A helical minibinder against a Spongiibacter DUF2796 protein

How could a helix cover hydrophobic side chains when charged and polar ones lay right among them? That was the problem posed by the strands of a DUF2796 domain-containing protein from Spongiibacter, since burying a polar group without a partner generally costs energy. Every structure and outcome here came from a computational prediction of the interface, and none was measured.

The target, possibly one domain of the protein: MRPAGSRLATRVARYTAYLAIVVCALAGSPLHAQHHRAHVHGVAELQLLQDGEMLSIELRSPALNILGFEHPVEHADYLQAAEQARAKLSDSGSLFRLEGGACQLATVSIDIAGSSNDSAHQRHNDVVASYVYQCKRAGTLQSLSTSIQRVFPSIHSLNVQWVLNHRQGAANINHNQQHIVFK

The starting 68-residue binder: MSEADRAELVFILKMYAVKFRVKAFRLDREAAGGISDPEERELTEEEARQLDGIADELRREAEEVARR

Predicted starting complex, target first:
């Protein structure tokens, strides 16, 4: 017999439902949605979304731009390239710098698709790096400087899109344009 | 729940909310600009709506937890 009626069961049920929603969403397997992304060699995408004090930056690129090849000759070559890429991607300060916002990096999540032991997925595989910041002065976020093309020279064009609370815009970075002012 | 536990839960909820929002934003932009197959475009748009719905729920829960 439970000693506290249903109060504990109600809280456990609420947290269990919340956890199930998060787990399902993190698994990336909605029951009806199957989707493949279009790939353009030499083009990467950078998307910034700010909601209150939280800022998410997502870098997405075909694996070729990041790893330097579409199809590895050996599985060991793939694992080494993926580890080197993961190290570069984990160092967000070497990739871009935010001016304003008083933003501090909270999490980094890097998905190198096809990093398992099977190269069959290389043709349409993306590298996705997700960076979440907590910005104590979110409204003062002013600009982005990027070194992504220097770190990954196979990226010739970077499409940048942002929604920063009530500001939104887009820019394309080719060659040496490395600075974007958010308007 | 302690004050520290509450603050951590609020942070986690907001963090996942913004992560789902940026994925939804990306999918909407892909559907608007890059997918020629109408069926694939509609599926992509529906996935974006689902991710935004999850983000809304997480954001709403974070605000509720913060008020307790």
């Amino acid at each position: 017999m439970r000693p506290a009626g249903s109060r504990l069961a109600t809280r456990v049920a609420r947290y269990t439902a919340y956890l199930a929603i998060v787990v399902c969403a993190l698994a990336g397997s909605p029951l009806h949605a199957q989707h493949h992304r279009a790939h353009v060699h030499g083009v990467a995408e950078l998307q910034l979304l700010q909601d209150g004090e939280m800022l998410s930056i997502e870098l997405r690129s075909p694996a070729l731009n990041i790893l330097g090849f579409e199809h590895p000759v050996e599985h060991a070559d793939y694992l080494q390239a993926a580890e080197q890429a993961r190290a570069k991607l984990s160092d967000s300060g070497s990739l871009f710098r935010l001016e304003g916002g008083a933003c501090q990096l909270a999490t980094v999540s890097i998905d190198i698709a096809g990093s398992s032991n099977d190269s069959a997925h290389q043709r349409h595989n993306d590298v996705v790096a997700s960076y979440v910041y907590q910005c104590k002065r979110a409204g003062t976020l002013q600009s982005l400087s990027t070194s992504i093309q220097r770190v990954f020279p196979s990226i010739h064009s970077l499409n940048v899109q942002w929604v920063l609370n009530h500001r939104q815009g887009a820019a394309n970075i080719n060659h040496n344009q490395q600075h974007i002012v958010f308007k | 729940m302690s004050e520290a536990d509450r603050a951590e839960l609020v942070f986690i909820l907001k963090m996942y909310a913004v992560k789902f929002r940026v994925k939804a934003f990306r999918l909407d932009r892909e559907a608007a600009g890059g997918i020629s197959d109408p069926e694939e475009r509609e599926l992509t748009e529906e996935e974006a709506r689902q991710l935004d719905g999850i983000a809304d729920e997480l954001r709403r829960e974070a605000e509720e937890v913060a008020r307790r």

The binder had two helices. The first ran across the target's Leu49, Met54 and Val132 and their polar neighbours, while the second contributed Arg59, paired with the target's Asp51. Substitutions were made in the binder, and each mutant was compared with the current lead, the best design so far.

1. Changing arginine 21 to isoleucine, in the first helix, left the ranking about level. The arginine had touched the target's Leu49 and formed a salt bridge with Asp51. Isoleucine rested against both in a shifted pose, suggesting that this bridge was dispensable.

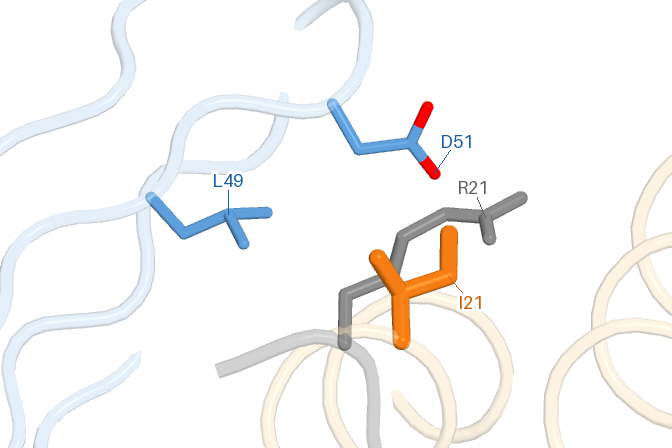
Arginine 21 to isoleucine near the target's Leu49 and Asp51, with the old side chain gray, the new one orange and target residues blue. Only one of the repeated predictions is pictured each time, with dashes for its possible hydrogen bonds; the text goes by what most predictions agree on, which may be fewer bonds.

2. Leucine 58 to valine also scored about even. Neither side chain held a steady target contact from this second-helix position, although the pose moved. The starting design remained the lead.

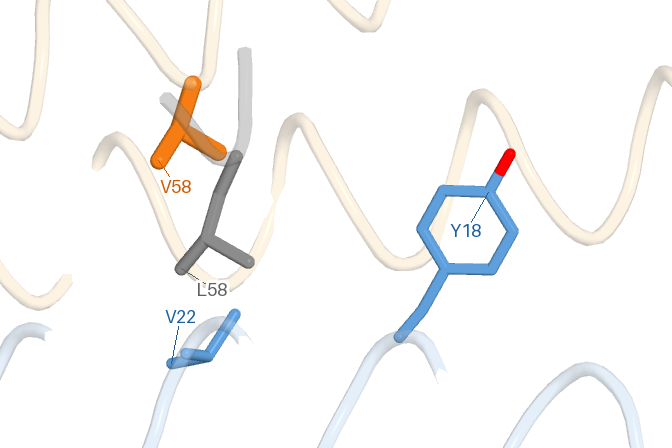
Leucine 58 to valine, with the target's Tyr18 and Val22.

3. Valine 18 to glycine, lysine 19 to glutamate, phenylalanine 25 to tyrosine and arginine 26 to lysine together brought a large predicted loss. No reliable pose emerged. The binder's Val18 had covered the target's Leu49, Asp51, Met54 and Ser56. Glycine removes that bulk and destabilizes helices, making it a plausible but unisolated cause.

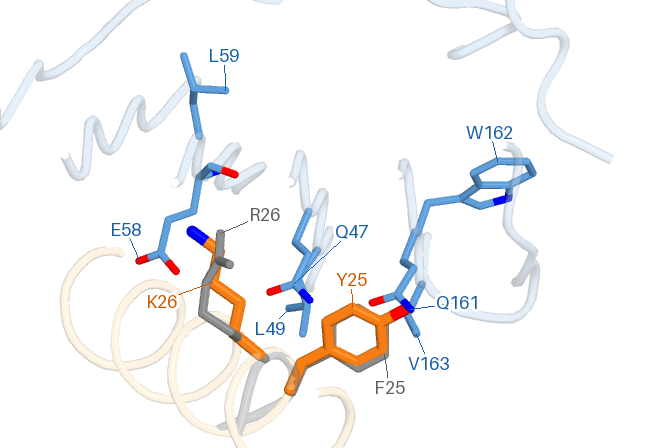
Arginine 26 to lysine and phenylalanine 25 to tyrosine, laid onto the earlier pose near the target's Gln47, Leu49, Glu58 and Val163.

4. With glutamine 50 to leucine, predicted binding was essentially unchanged. The glutamine, on the second helix, had no lasting partner. Leucine reached the target's Ile21 in a shifted pose, but this hydrophobic contact earned no promotion.

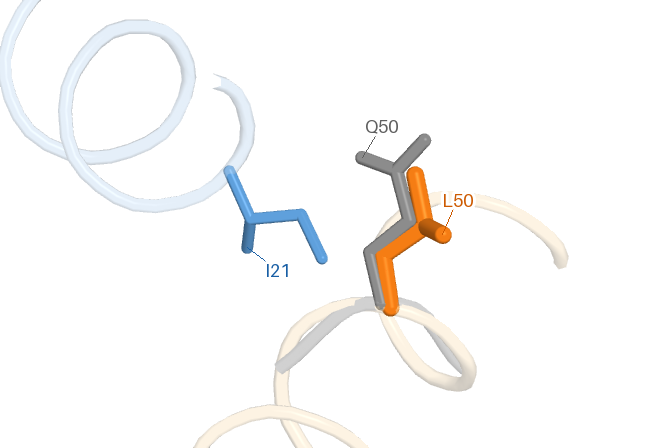
Glutamine 50 to leucine near the target's Ile21, with the old binder laid onto the new pose.

5. A mutant combining lysine 19 to arginine, phenylalanine 25 to glutamate, leucine 27 to phenylalanine and glutamate 30 to threonine ranked far worse. Its placement was uncertain. The binder's Phe25 had lain against the target's Gln47, Leu49, Gln161 and Val163. A carboxylate might suit that partly hydrophobic patch poorly, though the other substitutions could have contributed.

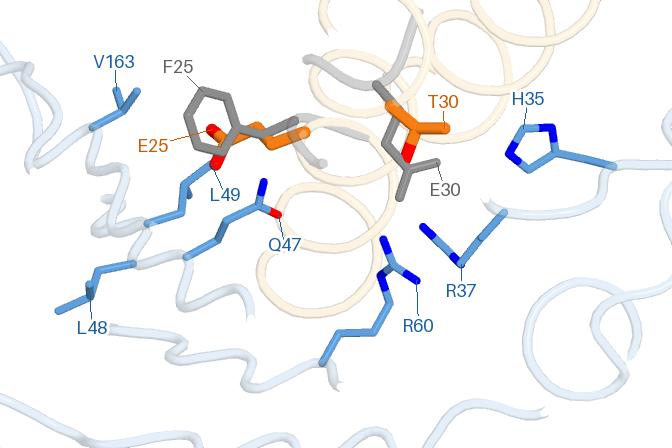
Phenylalanine 25 to glutamate and glutamate 30 to threonine, laid onto the earlier pose near the target's His35, Leu49 and Val163.

6. Methionine 15 to glutamate, lysine 19 to tryptophan, arginine 26 to alanine and glutamate 40 to alanine scored level with the lead. The methionine had rested on the target's Thr107 and Val132, whereas glutamate hydrogen-bonded to Thr107 and touched Met54. Tryptophan only grazed Val132. Removing the binder's Arg26 took a positive charge away from the target's Arg60, so benefits and costs may have cancelled.

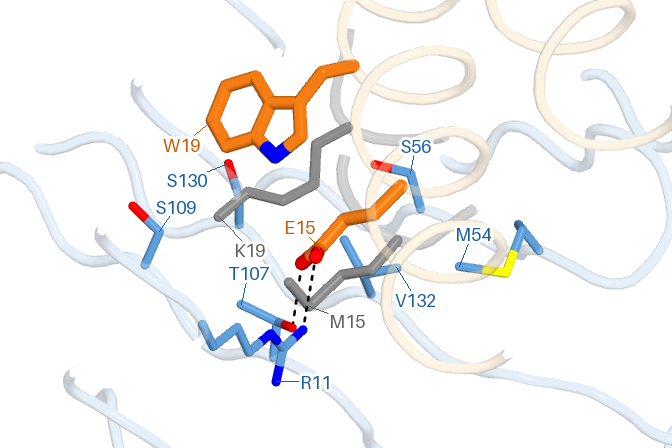
Methionine 15 to glutamate and lysine 19 to tryptophan, near the target's Met54, Thr107 and Val132.

7. Neither a predicted gain nor a loss followed phenylalanine 11 to tryptophan, valine 18 to leucine, valine 22 to methionine and isoleucine 54 to leucine. Tryptophan added the target's Val132 to its contacts, and methionine added Gln47 and Leu48. However, the binder's new Leu18 lacked valine's contact with the target's Asp51, and the binder's Lys14 lost its salt bridge to Glu53. Individual effects could not be separated.

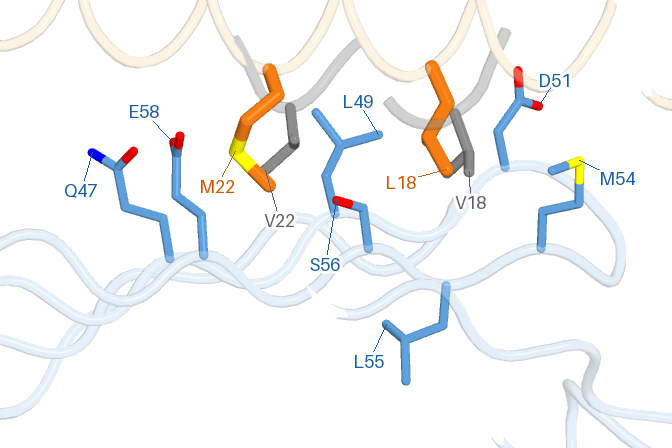
Valine 18 to leucine and valine 22 to methionine, near the target's Gln47, Leu49, Met54 and Ser56.

8. Phenylalanine 25 to leucine ranked about the same. Leucine kept the target's Gln47, Leu49 and Val163 but gave up Gln161. An aromatic ring was apparently optional here.

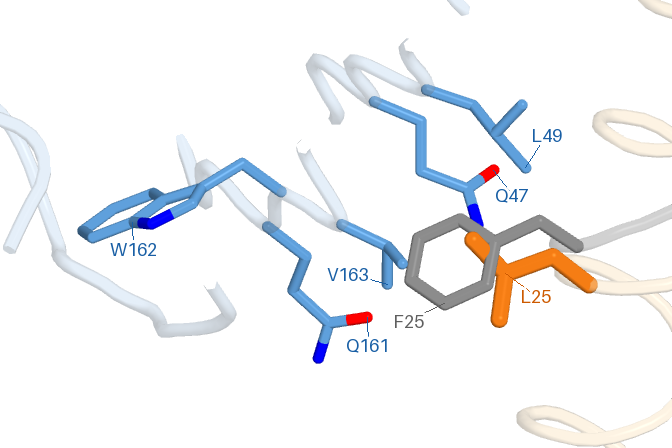
Phenylalanine 25 to leucine, with the target's Gln47, Leu49, Gln161 and Val163.

9. Valine 18 to isoleucine was predicted to boost binding, and this mutant became the current lead. Isoleucine retained the target's Leu49, Asp51, Met54 and Ser56 and also reached Leu55. It keeps valine's branching near the backbone while adding a carbon, which probably filled the space better, even though the shifted pose shed some other contacts.

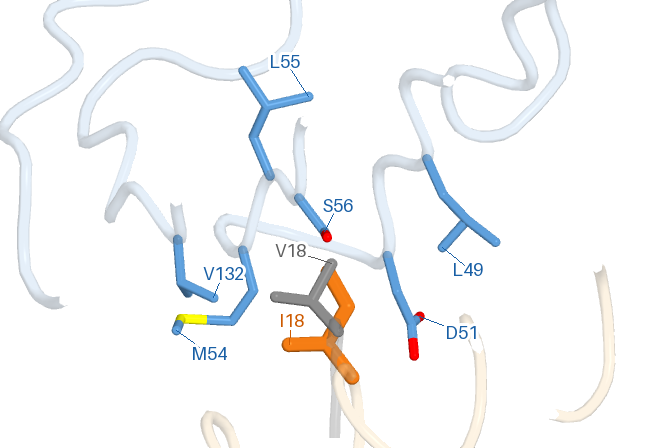
Valine 18 to isoleucine, with the target's Leu49, Asp51, Met54, Leu55 and Ser56.

10. Reversing a charge with glutamate 45 to arginine made no appreciable difference to the ranking. The pose shifted, but neither side chain engaged the target from this second-helix position.

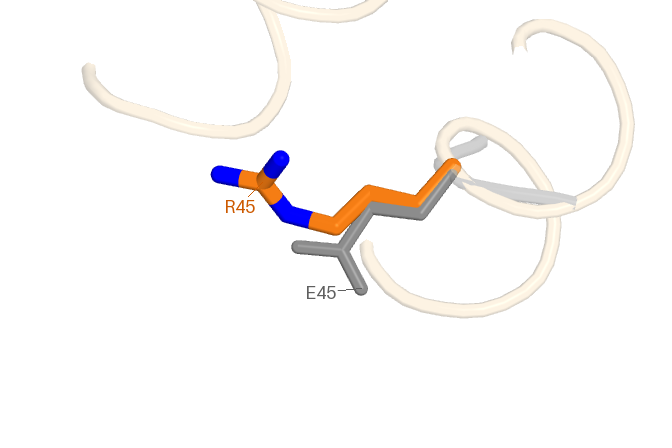
Glutamate 45 to arginine, with the old binder laid onto the new pose and no target residue close enough to draw.

11. Leucine 9 to valine, phenylalanine 11 to histidine, isoleucine 18 to leucine and glutamate 57 to isoleucine were expected to reduce affinity sharply. Histidine kept none of phenylalanine's contacts with the target's Met54, Ala106 and Gln134, and valine lost the target's Tyr15. The binder's Leu18 let go of Leu49, Asp51 and Leu55 on the strands while picking up Val132. Several weakened anchors may have added up.

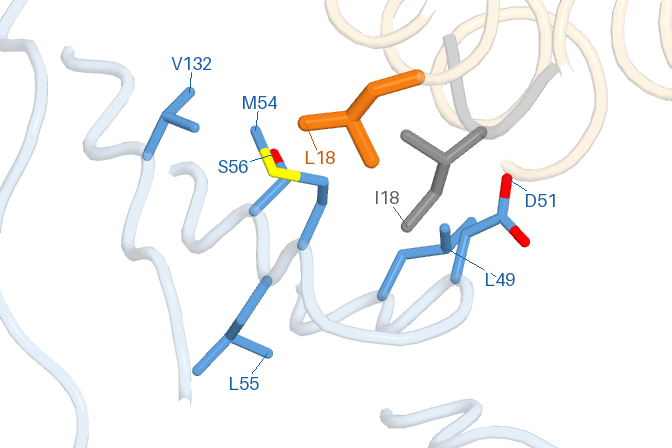
Isoleucine 18 to leucine, with the target's Leu49, Met54, Ser56 and Val132.

12. Isoleucine 18 to leucine, isoleucine 54 to leucine, arginine 59 to alanine and glutamate 61 to leucine scored far below the lead. The binder's Leu18 again missed the target's Leu49 and Asp51, while alanine erased arginine's salt bridge and backbone hydrogen bond to Asp51. New second-helix contacts with the target's Tyr15, Tyr18 and Ile21 did not compensate. Leucine at binder position 18 had been tolerated in the seventh mutant, so its cost may have depended on its companions.

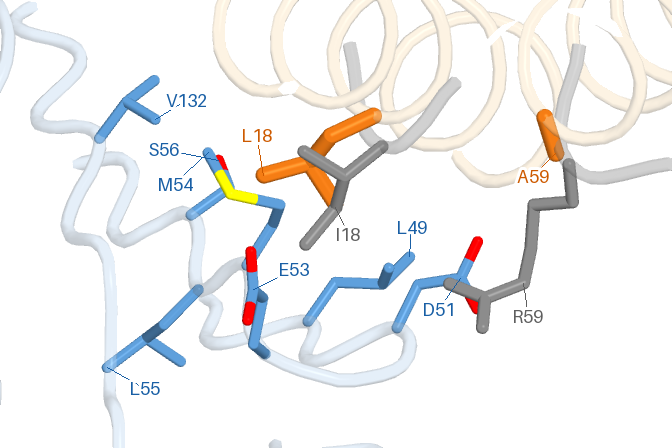
Isoleucine 18 to leucine and arginine 59 to alanine, near the target's Leu49, Asp51 and Met54.

13. Glutamate 30 to threonine, this time alone, ranked on a par with the lead. Both side chains merely brushed the target's loop residue His35, suggesting that little depended on this contact.

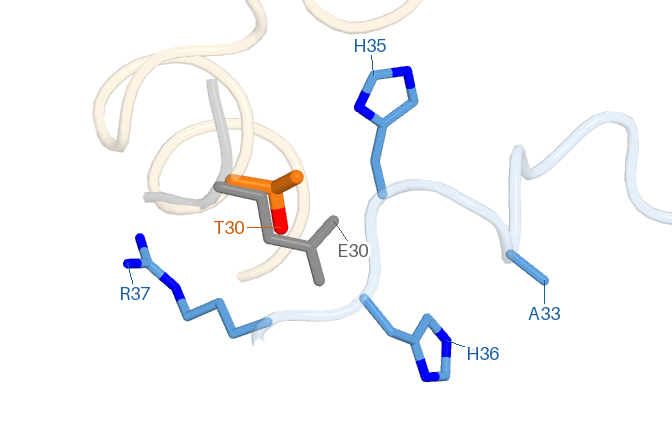
Glutamate 30 to threonine, near the target's Ala33, His35, His36 and Arg37.

14. Glutamate 30 to methionine, leucine 43 to valine, leucine 58 to glutamate and arginine 59 to glutamate produced a large predicted loss. The complex could not be placed with confidence. Replacing the binder's Arg59 with an acid could have repelled the target's Asp51, and losing the leucines might have loosened the binder's fold. Neither explanation was tested alone.

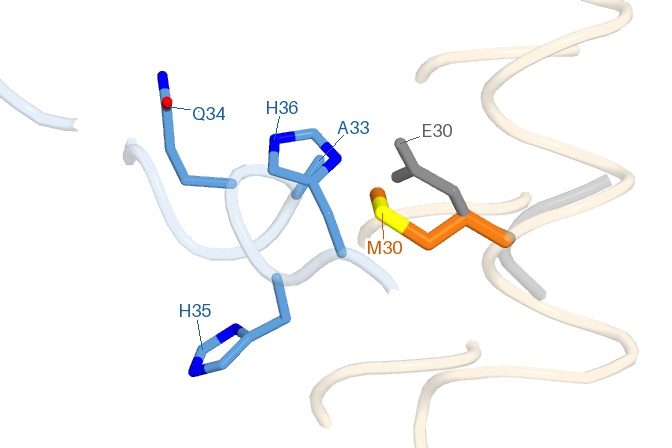
Glutamate 30 to methionine, laid onto the earlier pose near the target's Gln34 and His35.

15. Valine 22 to methionine, now by itself, scored above the current lead and replaced it. Valine had only skimmed the target's Leu49, Ser56 and Glu58, whereas methionine settled against Gln47, Leu48, Ser56 and Glu58. Its flexible length probably bridged a gap. In the seventh mutant, the accompanying substitutions or the different background may have hidden this benefit.

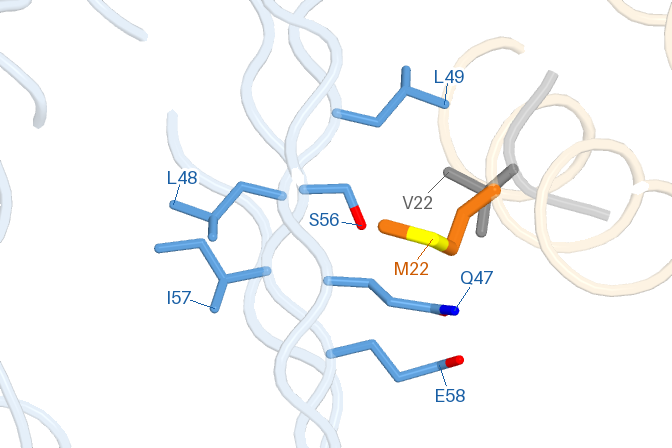
Valine 22 to methionine, with the target's Gln47, Leu48, Ser56 and Glu58.

16. Methionine 15 to leucine, arginine 29 to leucine, aspartate 37 to proline and aspartate 52 to asparagine gave a predicted gain, and all were carried forward. The binder's Leu15 sat against the target's Thr107 and Val132, and its Leu29 against Gln47 and Gln161, where their predecessors had made only glancing contact. The proline, in a loop, and the asparagine had no steady target partner. As the pose shifted, the binder's Asp5 formed a salt bridge with the target's Arg11. Closer packing was a plausible reason, but no single substitution could claim the credit.

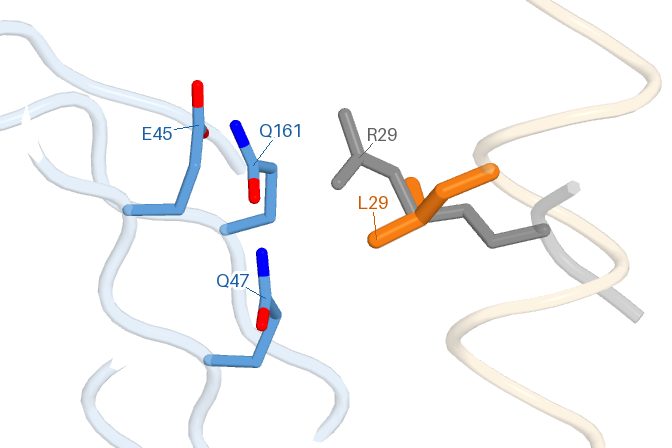
Arginine 29 to leucine, with the target's Glu45, Gln47 and Gln161.

17. Aspartate 28 to glutamate left predicted affinity about where it was, and the lead stood. Neither acid held a target contact from this first-helix position.

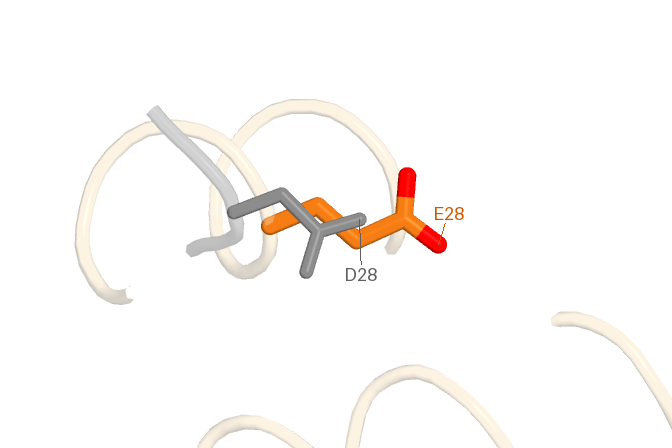
Aspartate 28 to glutamate, with no target residue close enough to draw.

The sixteenth mutant was therefore the best overall. It ranked far better than the start, with a confidently predicted interface, and carried the new Leu15, Ile18, Met22, Leu29, Pro37 and Asn52.

Its sequence: MSEADRAELVFILKLYAIKFRMKAFRLDLEAAGGISPPEERELTEEEARQLNGIADELRREAEEVARR

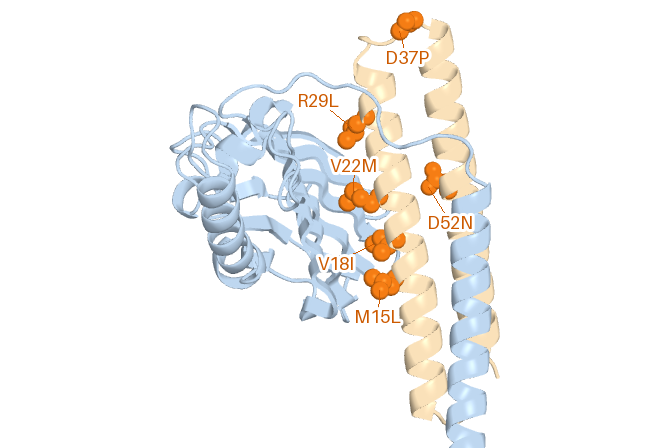
The final complex, with the target pale blue, the binder pale orange and side chains differing from the start as orange spheres.

What did this target want? The predictions favored a hydrophobic stripe along the binder's first helix. The clearest preferences were isoleucine at position 18, over the target's Leu49 and Met54, and methionine at 22, reaching across Gln47, Ser56 and Glu58. Around them, the predictions supported a large aromatic at binder position 11, phenylalanine or leucine at 25 and, as part of a group, leucines at 15 and 29. The binder's Lys14 and Arg21 paired with the target's Glu53 and Asp51, although neither bridge appeared essential, and its Arg59 lay against Asp51.

The choices to avoid were less certain, because every large predicted loss involved several substitutions. The suspects in the binder were glycine at 18, leucine replacing isoleucine there, histidine at 11, glutamate or tyrosine at 25, and removal of Arg59. Extra hydrophobic contacts from the second helix did not raise the ranking by themselves. The predictions favored a close fit against the target's strands.